An arginine stands out from a helix at one side of this binding site, offering a positive charge beside a hydrophobic patch and an open strand edge. It belongs to the target, a DUF6898 domain-containing protein from Hyphomicrobiales, shown here as what may be a single domain.

Target sequence: MTDRGGGRNTVYFEFTVIGAQVRVAAIDAASGVEVSIVGAVGVPRHDLERVALRKLMKRLEKDP

The starting minibinder has 94 residues: SNYGDYEFEVNAKVKPLSDGKYKVLLIVVLLGDEAHVSSATKTVKSKKEAEKIVNALKKHGISQKKLNKLYRKAGYDLKRFAELVLEEVIELAQ

Modelled complex:
Amino acid sequence: MTDRGGGRNTVYFEFTVIGAQVRVAAIDAASGVEVSIVGAVGVPRHDLERVALRKLMKRLEKDP
Amino acid sequence: SNYGDYEFEVNAKVKPLSDGKYKVLLIVVLLGDEAHVSSATKTVKSKKEAEKIVNALKKHGISQKKLNKLYRKAGYDLKRFAELVLEEVIELAQ
Repeated sequence: MTDRGGGRNTVYFEFTVIGAQVRVAAIDAASGVEVSIVGAVGVPRHDLERVALRKLMKRLEKDP
Repeated sequence: SNYGDYEFEVNAKVKPLSDGKYKVLLIVVLLGDEAHVSSATKTVKSKKEAEKIVNALKKHGISQKKLNKLYRKAGYDLKRFAELVLEEVIELAQ
């Protein structure tokens, strides 16, 4: 049995294609905090996820 | 800043290709309430050449002042901006 969120928190990603762009949302399951980014469809998915995740982590660090 | 200046993050990495060449992938992020992301690539023949480019970015960076100048030169087109930034990093590596 492993933790469902891996380390400590589960993060979900949602991708919405809008023409030549992709909106990528990263959601922290525990807090419900969500951030989003917009990337060109040619940017690899993994790289878009990393950018969204980093934005989410920074947002979570700023919340008192 | 919000006073006509934009804020960016720039990263690069090396990806091996099936034909034995290497791709430098440069990723730019326009920061803001909703970040915007684009990329540019350069194919080179050797891993050493690709790593030299990526390492130049890591060592030298590019100032926000310079990045803003390149963004304006790109006509505020993020894809063209990514291409100009990659060329700047390649010059730093030489």

All structures and outcomes described here are computed predictions, and none comes from an experiment.

At the start, binder A35 and V37 form backbone hydrogen bonds with the target strand carrying V38 and A40. On the binder's second strand, L25, I27 and V29 rest against target P44, D47 and V51, respectively. Its first strand supplies salt bridges, from K13 to target D47 and from E9 to that arginine, R54. Each design makes one swap in the running best, initially the starting sequence, and is compared with it.

The binder swap V29L ranks worse. Leucine meets target V51 just as valine does, but binder E34 loses its contact with target I37. The longer side chain may nudge the binder out of place, and valine stays.

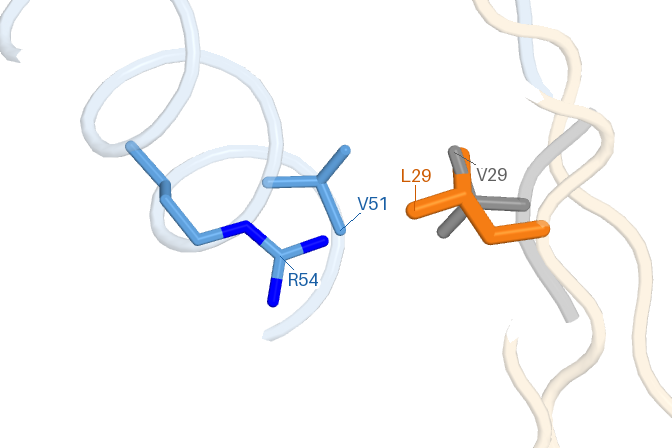
V29L near target V51 and R54, with the old side chain in gray, the new one in orange and target residues in blue. Each close-up shows one of several predicted models, with close polar atoms joined by dashes; the text goes by what most predictions agree on, which may be fewer bonds.

L25Q is expected to reduce affinity. Glutamine still lies against target P44, so no lost contact explains the result. A polar amide is plausibly a poorer partner than leucine for the nonpolar proline ring.

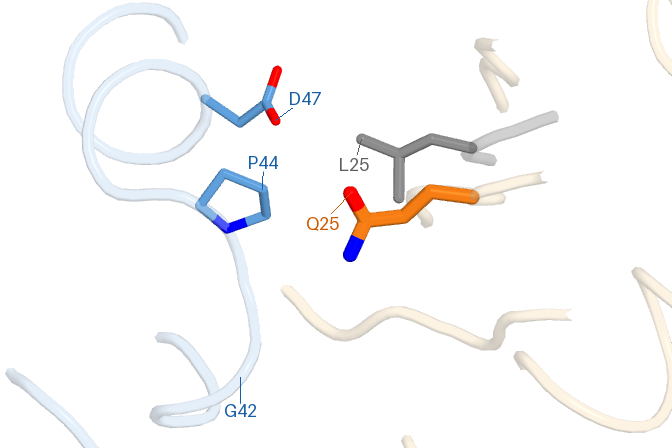
L25Q with target G42, P44 and D47.

With K13F, the design comes out far behind in the prediction. Lysine pairs with target D47, although it also sits near the like charge of target R50. The phenylalanine variant cannot be placed reliably on the target, so its contacts are unknown, but leaving D47 without a polar partner is a likely cost.

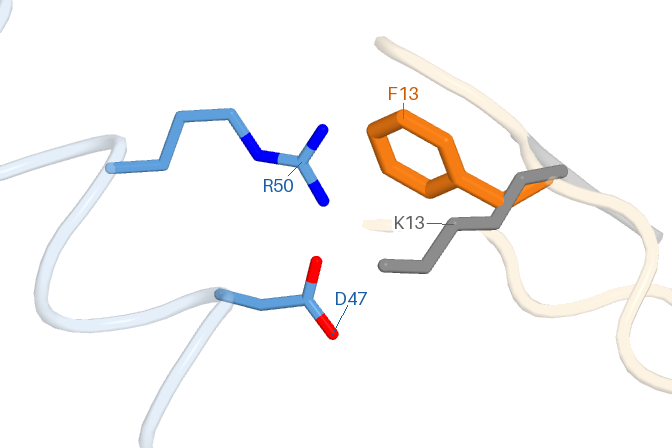
K13F beside target D47 and R50.

A35G, in the loop before the binder's third strand, is predicted to impair binding. Alanine sits against target I37 and makes a backbone hydrogen bond with target V38, whereas glycine only grazes them. Neighboring binder E34 also loses its hold on target R23, S36 and I37, suggesting that glycine's flexibility unsettles the loop.

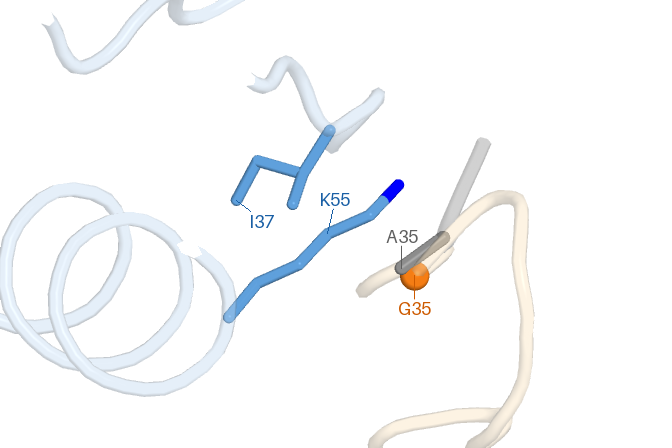
A35G with target I37 and K55.

E9D leaves the ranking about the same. Aspartate is one carbon shorter than glutamate but still forms the salt bridge with target R54, so this pairing seems to tolerate a change in reach. The starting design remains the running best.

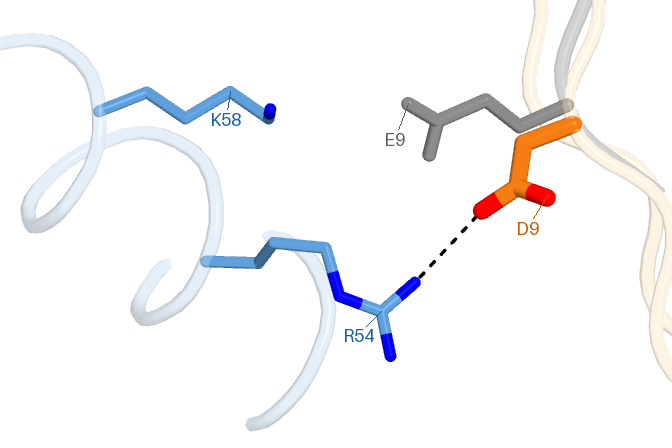
E9D near target R54 and K58.

E34I is expected to enhance affinity. In the binder's loop, glutamate forms a salt bridge with target R23, hydrogen-bonds to target S36 and touches target I37 and V38. Isoleucine keeps only the I37 contact. A good hydrophobic match may be worth more here than polar bonds that compete with water. This design becomes the running best.

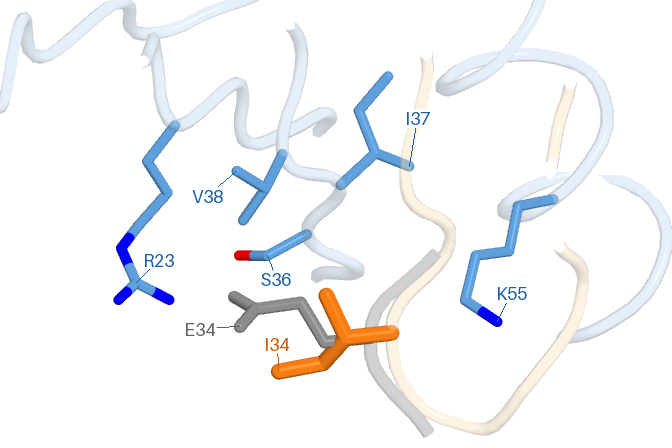
E34I among target R23, S36, I37, V38 and K55.

H36W, on the third strand, makes little difference to predicted binding. Both rings lie against target V38, and the larger tryptophan finds no new partner. Histidine is retained.

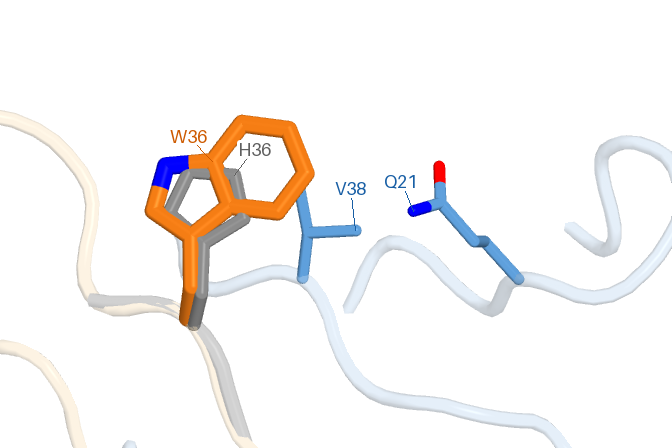
H36W with target Q21 and V38.

The modelled interaction gets much weaker with E9L. Leucine touches target R54 but cannot replace the salt bridge. Elsewhere, binder G32 loses a backbone hydrogen bond to target K55, while binder I34 gains contact with target V38. The added packing apparently cannot repay the polar losses.

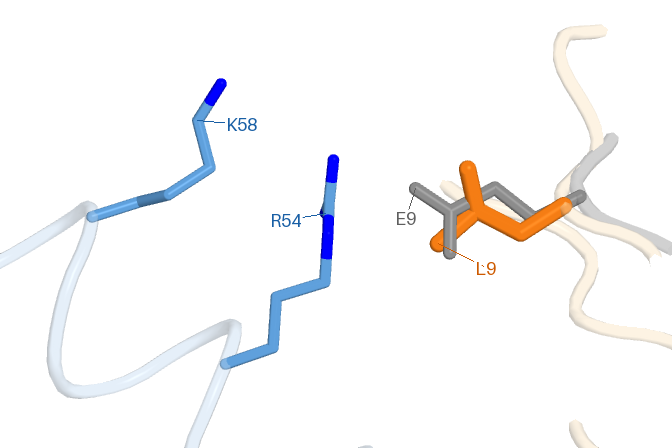
E9L beside target R54 and K58.

I27Y ranks far worse. Isoleucine fits against D47 on the target helix, while the tyrosine variant yields no trustworthy bound arrangement. A long aromatic side chain may simply not fit between the binder's sheet and that helix.

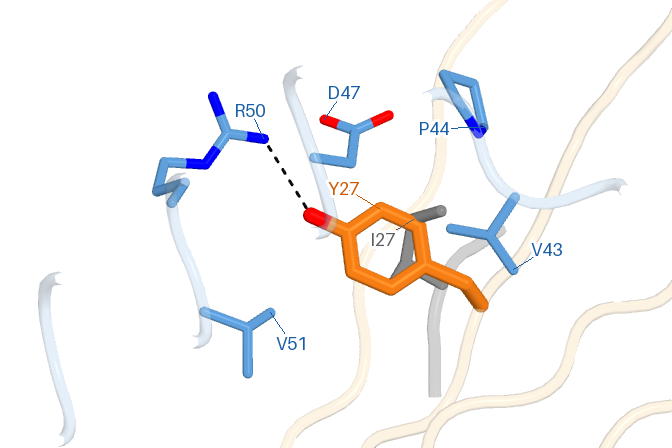
I27Y among target V43, P44, D47, R50 and V51.

L25A comes out behind in the prediction. Leucine reaches target P44, but alanine makes no lasting contact with the target. Together with the glutamine result, this suggests that the position needs both length and nonpolar character.

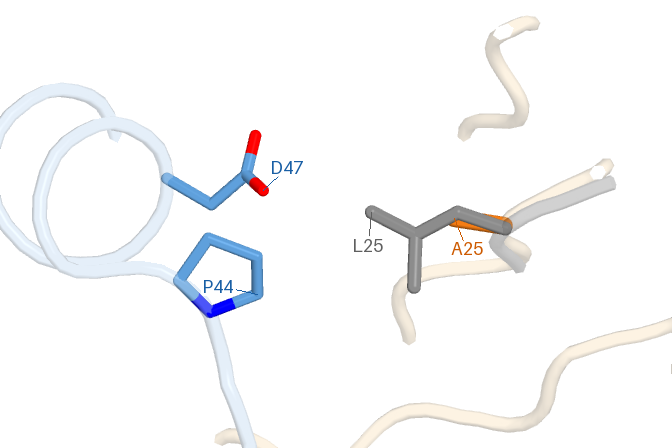
L25A near target P44 and D47.

H36V is predicted to impair binding. Where histidine rests on target V38, valine only brushes it. Since tryptophan is tolerated, the useful feature may be a ring that extends far enough to cover this target side chain.

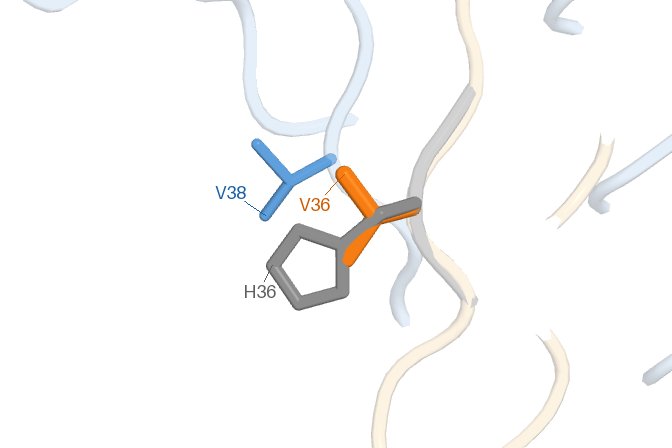
H36V beside target V38.

With E9Q, the modelled interaction gets weaker. The salt bridge to target R54 dwindles to a faint touch, although binder I34 again picks up target V38. Glutamine has nearly the shape of glutamate without the charge. Aspartate holds its place in the ranking while both neutral replacements fall, which points to negative charge as the requirement.

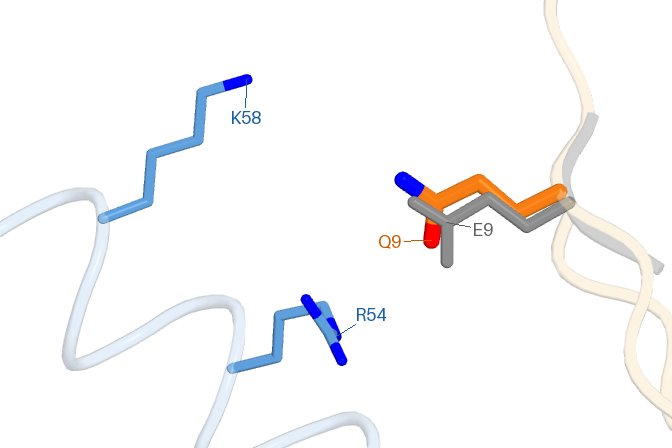
E9Q with target R54 and K58.

V29Y is expected to reduce affinity sharply. Valine nestles against target V51, but with tyrosine the binder has no dependable placement. Leucine already does harm here and tyrosine is bulkier still, so limited space is a reasonable inference.

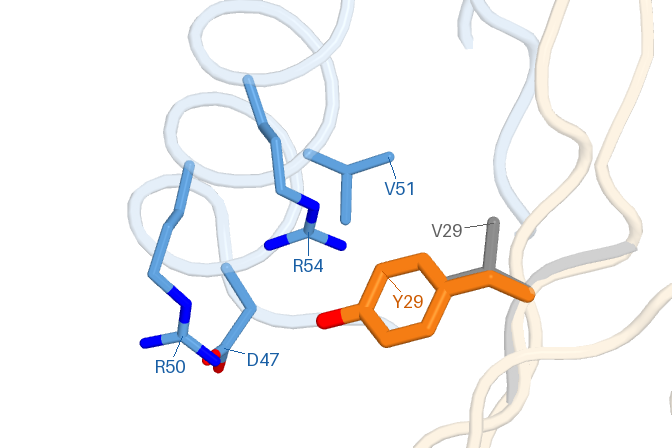
V29Y laid onto the earlier design's pose, with target D47, R50, V51 and R54.

K13Y comes out ahead in the prediction. Tyrosine gives up the salt bridge to target D47, but it lies against that residue and hydrogen-bonds to both it and target H46. The positive charge near target R50 also disappears. Phenylalanine removes that charge too and fares badly, which suggests that the hydroxyl matters, though that design lacks E34I. The running best now carries E34I and K13Y.

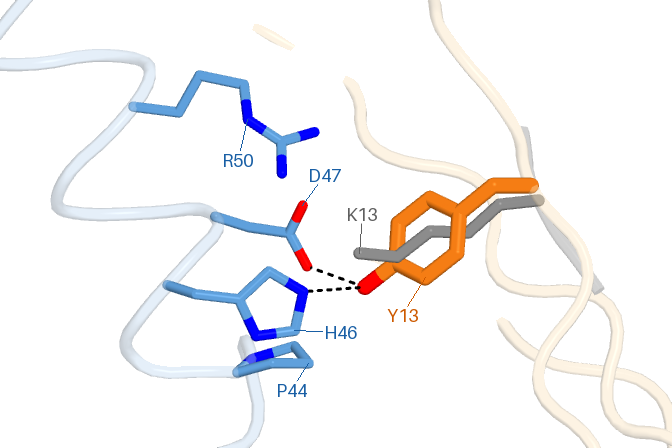
K13Y among target P44, H46, D47 and R50.

The V37F design ranks far worse. Binder V37 pairs its backbone with target V38 and A40 and tucks its side chain among target V43, L48 and V51. No reliable complex emerges with phenylalanine. Its ring probably overfills the pocket, which could also disrupt the strand pairing.

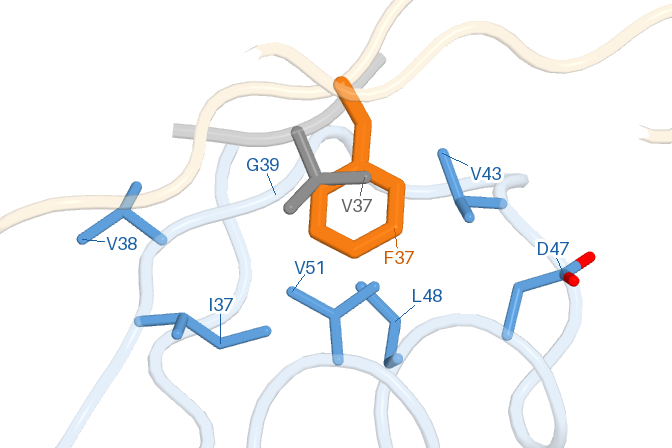
V37F with target I37, V38, G39, V43, D47, L48 and V51.

L31E is predicted to improve binding. Leucine in this binder loop has no consistent partner on the target, whereas glutamate forms a salt bridge with target R54. Arginine's broad charged group can engage several partners, so E31 can plausibly add to the attraction supplied by binder E9. The swap joins the running best.

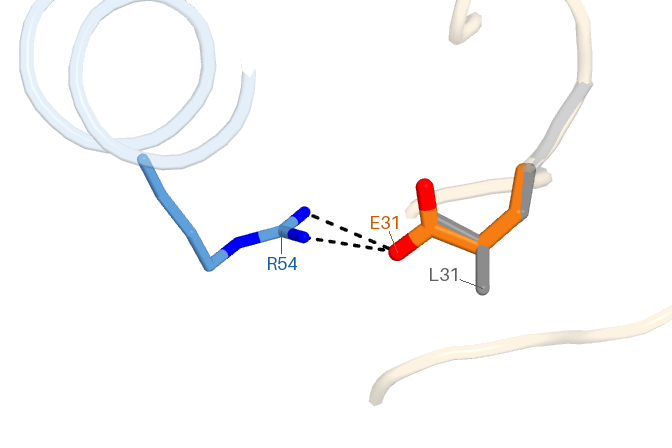
L31E beside target R54.

Predicted affinity is essentially unchanged by S39M. On the third strand, serine only skims target G42 and V43, while methionine settles against them. The added contact brings no clear gain, for reasons the contacts do not reveal, and serine stays.

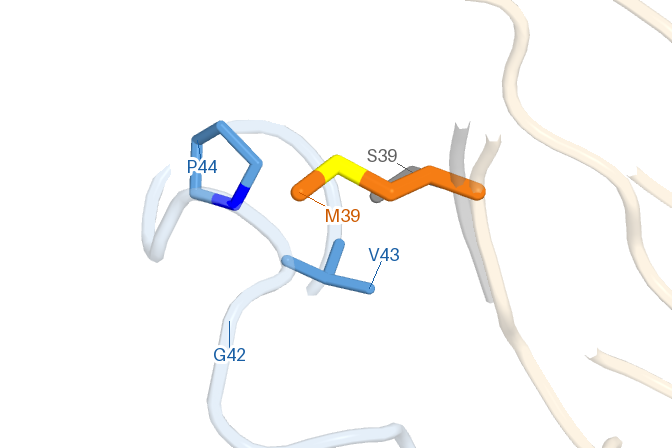
S39M near target G42, V43 and P44.

Y13L makes the modelled interaction much weaker. Tyrosine's hydrogen bonds and packing with target H46 and D47 give way to a glancing contact with D47. Binder K15 forms a new salt bridge to that aspartate, but does not rescue the design. As with phenylalanine, a side chain unable to hydrogen-bond seems ill suited to position 13.

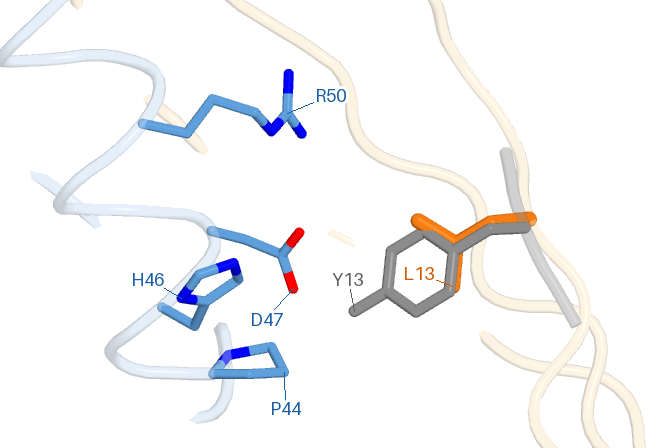
Y13L with target P44, H46, D47 and R50.

The best design overall carries K13Y, L31E and E34I. It ranks far better than the start, and its interface is predicted with confidence.

Final sequence: SNYGDYEFEVNAYVKPLSDGKYKVLLIVVLEGDIAHVSSATKTVKSKKEAEKIVNALKKHGISQKKLNKLYRKAGYDLKRFAELVLEEVIELAQ

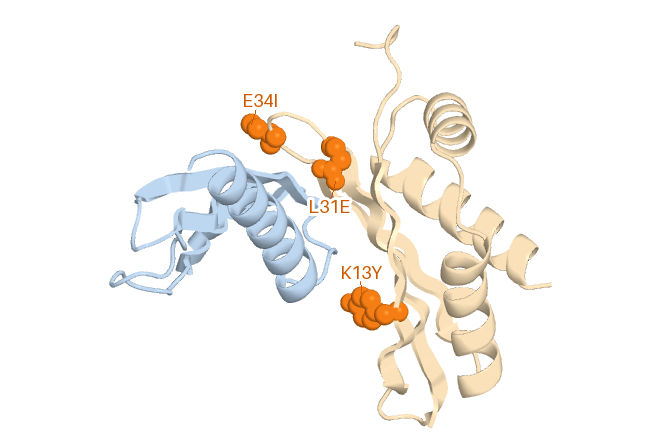
The final complex, with the target in pale blue, the binder in pale orange and the side chains changed by K13Y, L31E and E34I as orange spheres.

Against this target, the predictions favor a binder that pairs its backbone with the exposed strand through A35 and V37, then surrounds that pairing with closely fitted side chains. Binder V37 and V29 suit the hydrophobic patch around target V51, I27 fits against the helix, and L25 reaches target P44. Isoleucine at binder position 34 suits target I37, and a histidine or tryptophan ring at position 36 covers target V38.

Along the target helix, the predictions favor specific polar partners: acidic side chains at binder positions 9 and 31 for target R54, and tyrosine at 13 for target H46 and D47. They argue against large aromatics at binder positions 27, 29 and 37, even leucine at 29, glycine at 35, a short or polar residue at 25, valine at 36, a neutral residue at 9 and a purely nonpolar one at 13.